Scientist: The target is an SMP-30/gluconolactonase/LRE family protein from Nocardiaceae, possibly a single domain of it: MVPRSEGLTLSADGRAVYTDDLFTGQIIRVPLDSPDQWTVVATLPGALPGPDDLTASQDGALYVAAHLEGAVYRVDPDTGAACAIATGLSGGWTGPSSVRIGPHGEGWALYATAFDGTLRRQIPPARVDLAPARGH

The starting binder is a nanobody: EVKLVESGGGLVQPGGSLRLSCAASGSIFSLFYMGWYRQTPGKQRDLVADISRRGRPNYGDSVKGRFTISRDNTKNTVYLQMNSLKPEDTAVYYCYGQTFDGKEYWGQGTQVTVSS

This is the structural model for those sequences.
Amino acid sequence: MVPRSEGLTLSADGRAVYTDDLFTGQIIRVPLDSPDQWTVVATLPGALPGPDDLTASQDGALYVAAHLEGAVYRVDPDTGAACAIATGLSGGWTGPSSVRIGPHGEGWALYATAFDGTLRRQIPPARVDLAPARGH
Amino acid sequence: EVKLVESGGGLVQPGGSLRLSCAASGSIFSLFYMGWYRQTPGKQRDLVADISRRGRPNYGDSVKGRFTISRDNTKNTVYLQMNSLKPEDTAVYYCYGQTFDGKEYWGQGTQVTVSS
Repeated sequence: MVPRSEGLTLSADGRAVYTDDLFTGQIIRVPLDSPDQWTVVATLPGALPGPDDLTASQDGALYVAAHLEGAVYRVDPDTGAACAIATGLSGGWTGPSSVRIGPHGEGWALYATAFDGTLRRQIPPARVDLAPARGH
Repeated sequence: EVKLVESGGGLVQPGGSLRLSCAASGSIFSLFYMGWYRQTPGKQRDLVADISRRGRPNYGDSVKGRFTISRDNTKNTVYLQMNSLKPEDTAVYYCYGQTFDGKEYWGQGTQVTVSS
């Protein structure tokens, strides 16, 4: 059975989709050729991260809006490592609900939006390749 | 702890080719990015190329189309094929690795000299 998702993105190689579970904090990989063989690839830390939207970069990393926590996570689906790369994005009832990779100069940046209409831009640290995965 | 060891540097004529290798002392699976930087005396290290664990390459502007990076996770090795070498490619080339959370590892460097 495929888990219920709050967000969806295609993997960088196009062979799977990633989704998440708001209540468990799990990040889930669903192979397109065998969807019944889904796996949990990471669980976001903390008591209630509440993952919503997510997107993938070409280097294989995932970027997850942790709506309930008010953070954006960078996730390595190969090892399950998850790091908050932006925090403090909630002002009470709002946190990031959407995350996208978009143009910035001659490169890319991460854009996160919240229900209160705020937009945040994160320029990647040196040596992070933020080029978007296919299906953008 | 990961140790990175470069090989394959040397002297080559302009227009020539070299292949650099970088071997890790353990599994390179923990290194999300691997690649190469180069440095001339008195200057900062410049990105030449890097490659993600899943094989996504990224190149510095001055080497695009001439250099090719590749990564073999089963052999714990990253390679840099350098073609159409120019005198301005002369530098010490350092192997580089970065974990997903940003910890960096550097090799000791190998000299590449492009000269007639």

Where does it sit?

Colleague: Numbering sequentially along each chain, CDR1 and CDR2 face the target's acidic Asp59, Asp76, Asp78 and Asp129. The binder's Phe100 lies against target Ala61 and the Arg74–Asp76 strand, while CDR3 and framework residues surround target Arg127. All structures and binding outcomes here are predictions from modelling, not measurements.

Scientist: Does the first step, R56W+G102I, bring stronger predicted binding?

Colleague: Yes, and it becomes the parent, the design to beat. In CDR2, Trp56 gives up arginine's salt bridge to target Asp129 but still lies against Gln58 and Asp59. In CDR3, Ile102 reaches target Pro125, where glycine made no steady contact. Added nonpolar contact may outweigh the lost bridge, though neither mutation is isolated.

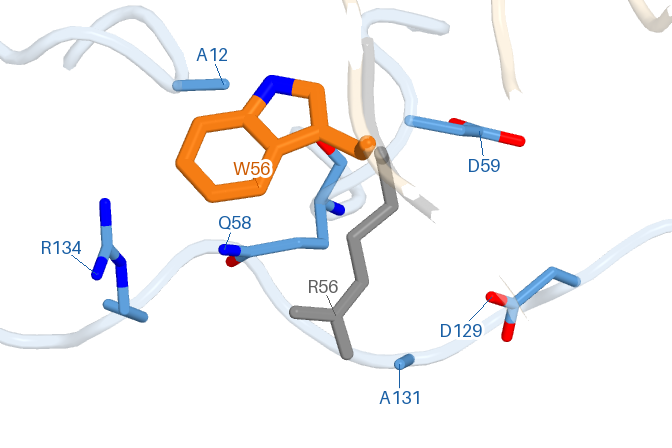
R56W near target Gln58, Asp59 and Asp129, with the old side chain gray, the new one orange and target residues blue. In every panel, a dashed line is a polar contact in that particular model; some don't hold up in repeat predictions, and the text doesn't count them.

Scientist: Should F32S+W56K be considered a predicted gain?

Colleague: No, a large loss, and the binder cannot be placed reliably. CDR1's Phe32 covers target Asp59, Ala61 and Asp76, which little serine probably cannot do. Lys56 also removes the ring beside target Gln58, so either could contribute.

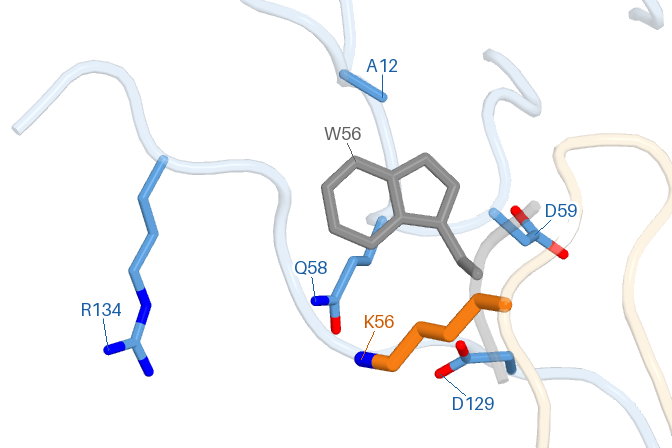
W56K near target Gln58, Asp59 and Asp129.

Scientist: What does Y33F+R53P do to predicted affinity?

Colleague: It lowers it sharply, leaving the binding geometry uncertain. CDR1's Tyr33 hydrogen-bonds to target Asp59 and the Asp129 backbone, and phenylalanine lacks its hydroxyl. CDR2's Arg53 forms salt bridges with target Asp76 and Asp78, whereas proline has no charge and may distort the loop. This step cannot separate the two.

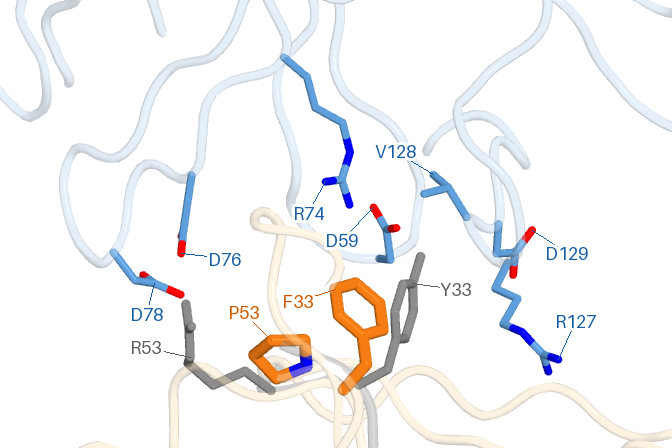
Y33F+R53P laid onto the parent's pose, near target Asp59, Asp76, Asp78 and Asp129.

Scientist: Assume F32Y+E104D is introduced. Is binding predicted to drop?

Colleague: Yes, steeply, with no dependable placement. Both changes look mild, but tyrosine adds a hydroxyl that may not fit by target Ala61 and Asp76. In CDR3, aspartate may be too short to keep Glu104's salt bridge to target Arg127.

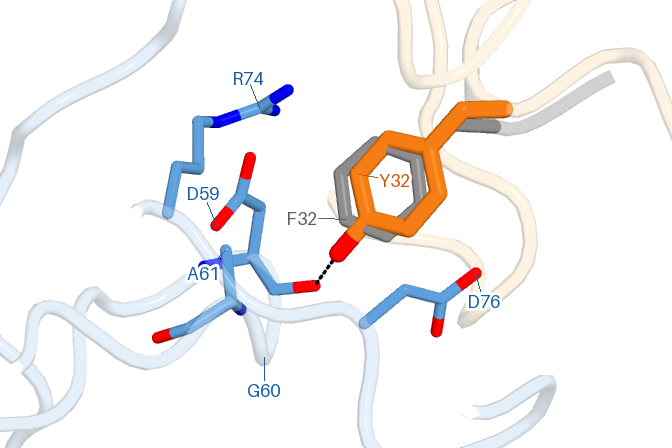
F32Y near target Asp59, Ala61 and Asp76.

Scientist: Can you tell me whether S52P+N58R damages the interface?

Colleague: No, predicted binding improves greatly, making this the new parent. In CDR2, Pro52 stays against target Asp59 without serine's backbone hydrogen bond. Asn58 only grazed target Asp129, whereas Arg58 lies along it and hydrogen-bonds to the Arg127 backbone. The binder's Trp56 leaves Asp59, contacts Ala12, and hydrogen-bonds to the backbones of target Ala12 and Gln58. A better-seated loop may compensate for losing the binder's Tyr37 bond to Arg127 and its Arg54 bridge to Asp13.

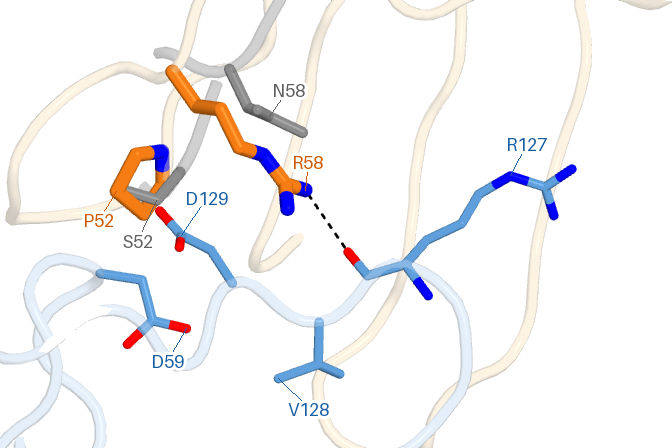
S52P+N58R near target Asp59, Arg127 and Asp129.

Scientist: Label G55D+R58P as a predicted gain, loss or neutral.

Colleague: A large loss, with the docking unresolved. Proline cannot supply Arg58's hydrogen bond to target Arg127. CDR2's Gly55 just brushes target Gln58 and Asp59, so aspartate there might be repelled or strain the turn.

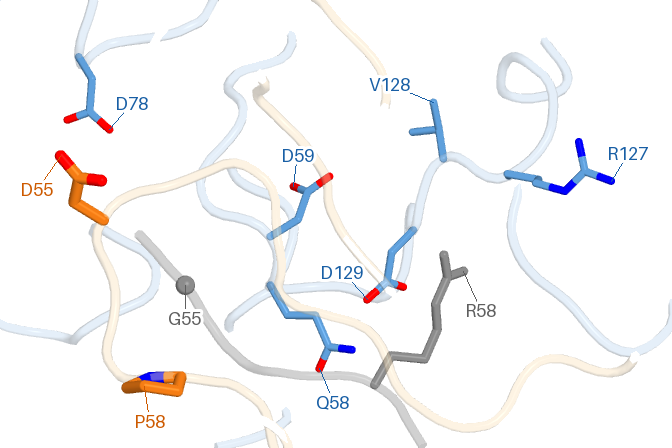
G55D+R58P laid onto the parent's pose, near target Gln58, Asp59, Arg127 and Asp129.

Scientist: Does F100Y+I102L bind more strongly than the parent in the model?

Colleague: No, predicted binding weakens. CDR3's Phe100 nestles among target Ala61, Arg74, Val75, Asp76 and Ala81. Tyrosine keeps the backbone hydrogen bond to Arg74 but shifts toward Ala81, Ala82 and Cys83, perhaps because its hydroxyl suits the original spot poorly. Leu102 keeps target Pro125 and adds Arg74, while the binder's Trp56 loses Ala12.

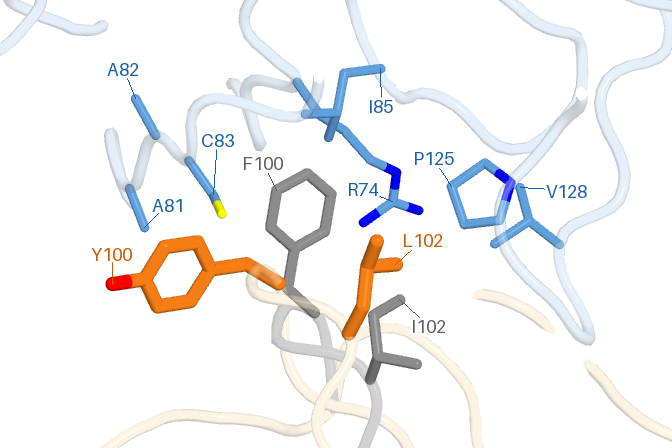
F100Y+I102L near target Arg74, Ala81, Cys83 and Pro125.

Scientist: Should R54N+R58K count as a predicted gain?

Colleague: No, it is a loss. In CDR2, Asn54 replaces a salt bridge to target Asp78 with a hydrogen bond. Lys58 still touches target Asp129 but misses the Arg127 backbone, suggesting that charge alone cannot replace arginine. The binder's Tyr37 regains its bond to Arg127, evidently without making up the difference.

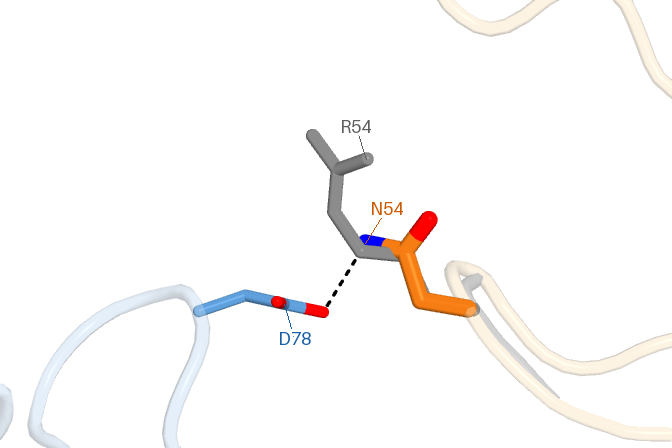
R54N beside target Asp78.

Scientist: What does D50Q+F100Y do to predicted affinity?

Colleague: It lowers it greatly. CDR2's Asp50 hardly reaches target Arg127, and glutamine gains a hydrogen bond to that backbone. But Tyr100 again slides toward target Ala82 and Cys83, and the binder's Trp56 loses contact with Ala12 and His136. The recurring shift casts suspicion on tyrosine without clearing glutamine.

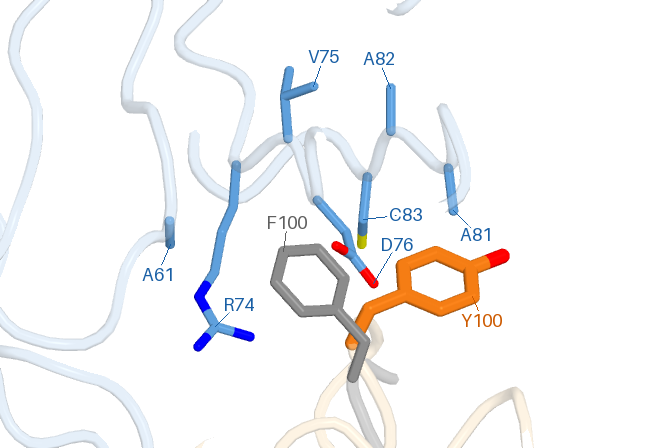
F100Y near target Ala61, Arg74 and Ala81 through Cys83.

Scientist: Assume P57T+F100H. Is binding predicted to drop?

Colleague: Yes, by a lot. CDR2's Pro57 skims target Gln58, while threonine makes no steady contact. His100 keeps the backbone bond to target Arg74 but leaves Ala61, Val75 and Asp76, touching Ala81 and Ala82. The binder's Arg53 also loses its bridge to Asp78. As with tyrosine, a more polar ring seems to sit poorly here.

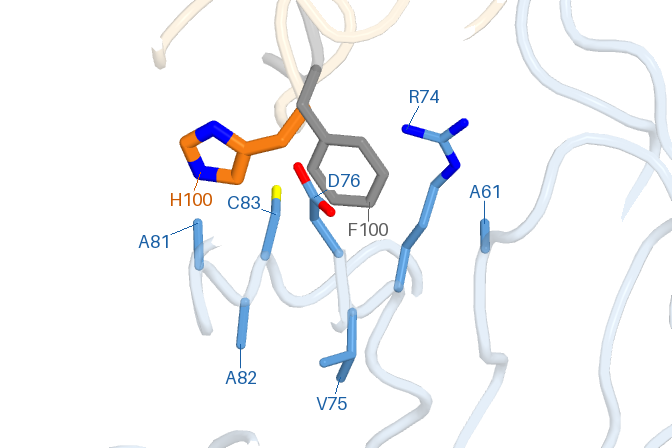
F100H near target Ala61, Arg74, Ala81 and Ala82.

Scientist: Can you tell me whether F29G+Y33T harms the interface?

Colleague: No, binding is predicted to benefit, and this becomes the parent. CDR1's Phe29 has no steady target contact by now, nor does glycine. Thr33 gives up tyrosine's hydrogen bonds and its contacts with target Asp59, Val128 and Asp129, and the binder's Asp50 ends up near the like-charged Asp129. The contacts don't explain the gain. Tyr33 is dispensable here, however, which hints that Pro53 was the trouble in Y33F+R53P.

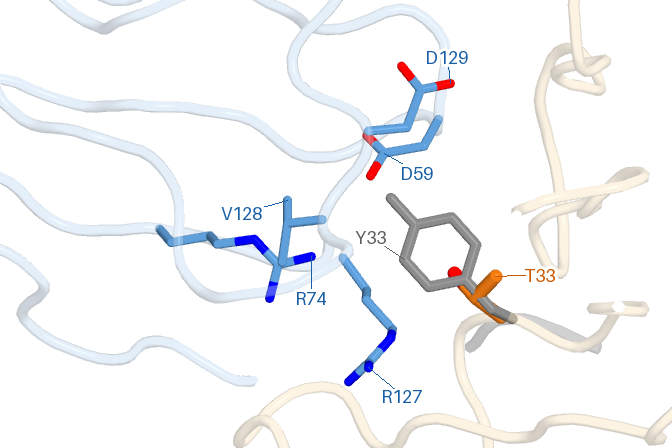
Y33T near target Asp59, Val128 and Asp129.

Scientist: Label R54G+I102F as a predicted gain, loss or neutral.

Colleague: A large loss. Gly54 forfeits the salt bridge to target Asp78 and scarcely contacts it. Phe102 keeps target Pro125 and adds Arg74, Ile85 and Val128, but the binder's Gln98 loses its hydrogen bond to the Ala126 backbone. The extra contact may fail to repay those losses, or the ring may crowd the site.

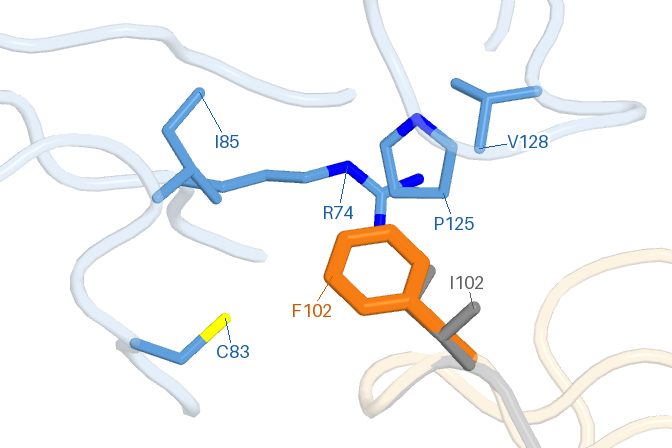
I102F near target Arg74, Ile85, Pro125 and Val128.

Scientist: Does R54T+R58T bring stronger predicted binding?

Colleague: No, it is far weaker, and no trustworthy arrangement emerges. Short, neutral threonines probably cannot replace Arg54's bridge to target Asp78 or Arg58's reach to target Arg127 and Asp129.

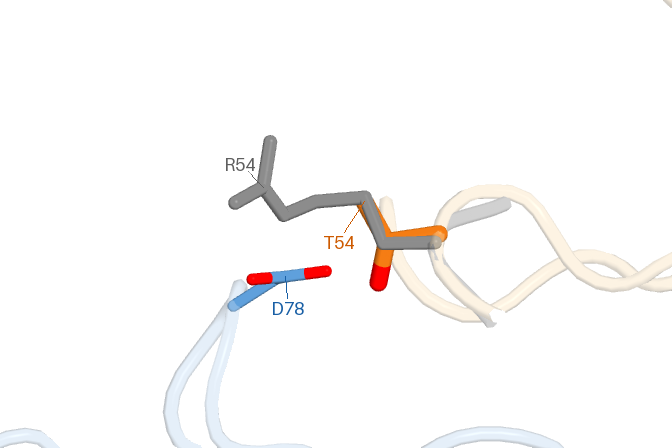
R54T laid onto the parent's pose, beside target Asp78.

Scientist: Should R53N+R58H be considered a predicted gain?

Colleague: No, a heavy loss, with the binder's position in doubt. Asparagine cannot form Arg53's salt bridge to target Asp76. Histidine is shorter than Arg58 and mostly neutral, so it may miss the target's Arg127 backbone and suit Asp129 less well.

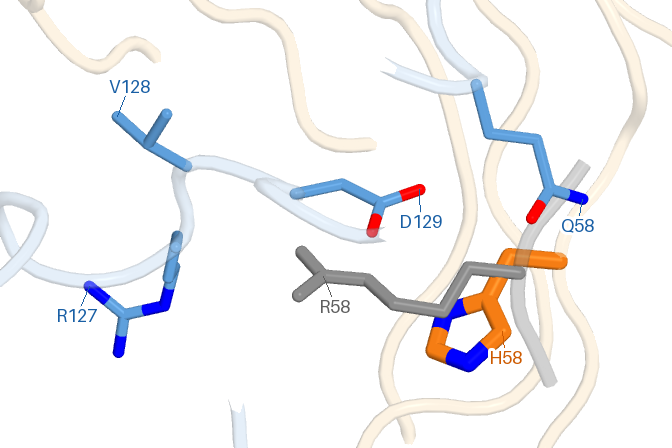
R58H near target Arg127, Val128 and Asp129.

Scientist: What does F32N+R58Y do to predicted affinity?

Colleague: It falls steeply, and the modelled complex is unreliable. Asparagine removes the ring covering target Asp59, Ala61 and Asp76. Tyrosine offers bulk at binder position 58, but no positive charge beside target Asp129. Either could be responsible.

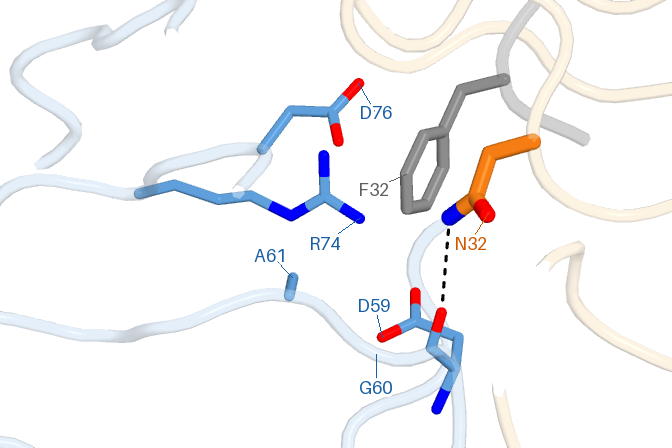
F32N near target Asp59, Ala61 and Asp76.

Scientist: Assume R53T+R54W. Is binding predicted to drop?

Colleague: Yes, severely, again without a settled placement. The binder loses the arginines that pair with target Asp76 and Asp78, and tryptophan's bulk is probably no substitute for charge on this acidic patch.

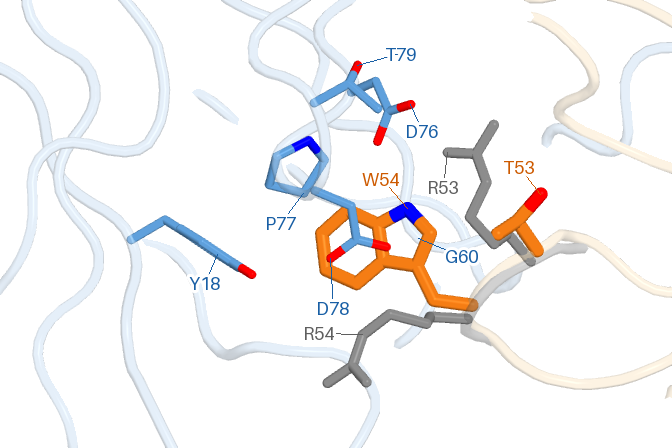
R53T+R54W laid onto the parent's pose, near target Asp76 and Asp78.

Scientist: Which design comes out best overall?

Colleague: The one carrying F29G+Y33T+S52P+R56W+N58R+G102I, predicted to bind far better than the start, with a confidently modelled interface: EVKLVESGGGLVQPGGSLRLSCAASGSIGSLFTMGWYRQTPGKQRDLVADIPRRGWPRYGDSVKGRFTISRDNTKNTVYLQMNSLKPEDTAVYYCYGQTFDIKEYWGQGTQVTVSS

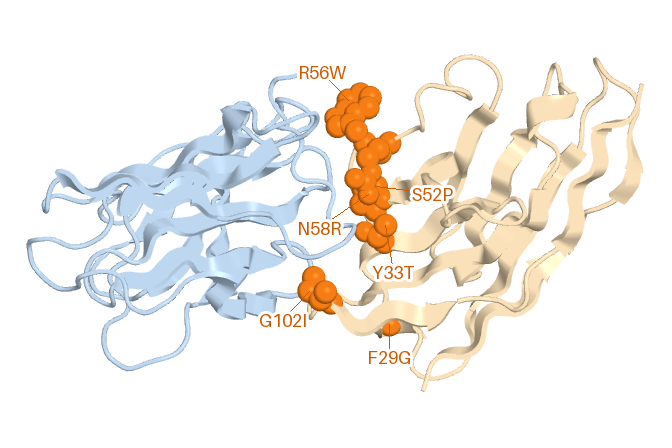
The final complex, with the target pale blue, the binder pale orange and side chains that differ from the start as orange spheres.

Scientist: So what does this target want from a binder?

Colleague: The predictions favor arginines at binder positions 53 and 54 for target Asp76 and Asp78, and at 58 for the Arg127 backbone and Asp129. They favor phenylalanine at 32 and 100, around target Ala61 and Asp76. Binder Trp56 fits by target Ala12, Gln58 and His136, Pro52 by Asp59, and Ile102 by Pro125. Binder Glu104 pairs with target Arg127, flanked by the binder's Tyr37, Tyr96 and Trp106. Large rings at binder positions 29 and 33 appear unnecessary.

Since the mutations come in pairs, individual preferences remain inferences. The predictions argue against replacing those arginines, putting polar side chains at 32 or 100, even tyrosine, and assuming that more contact means a better design.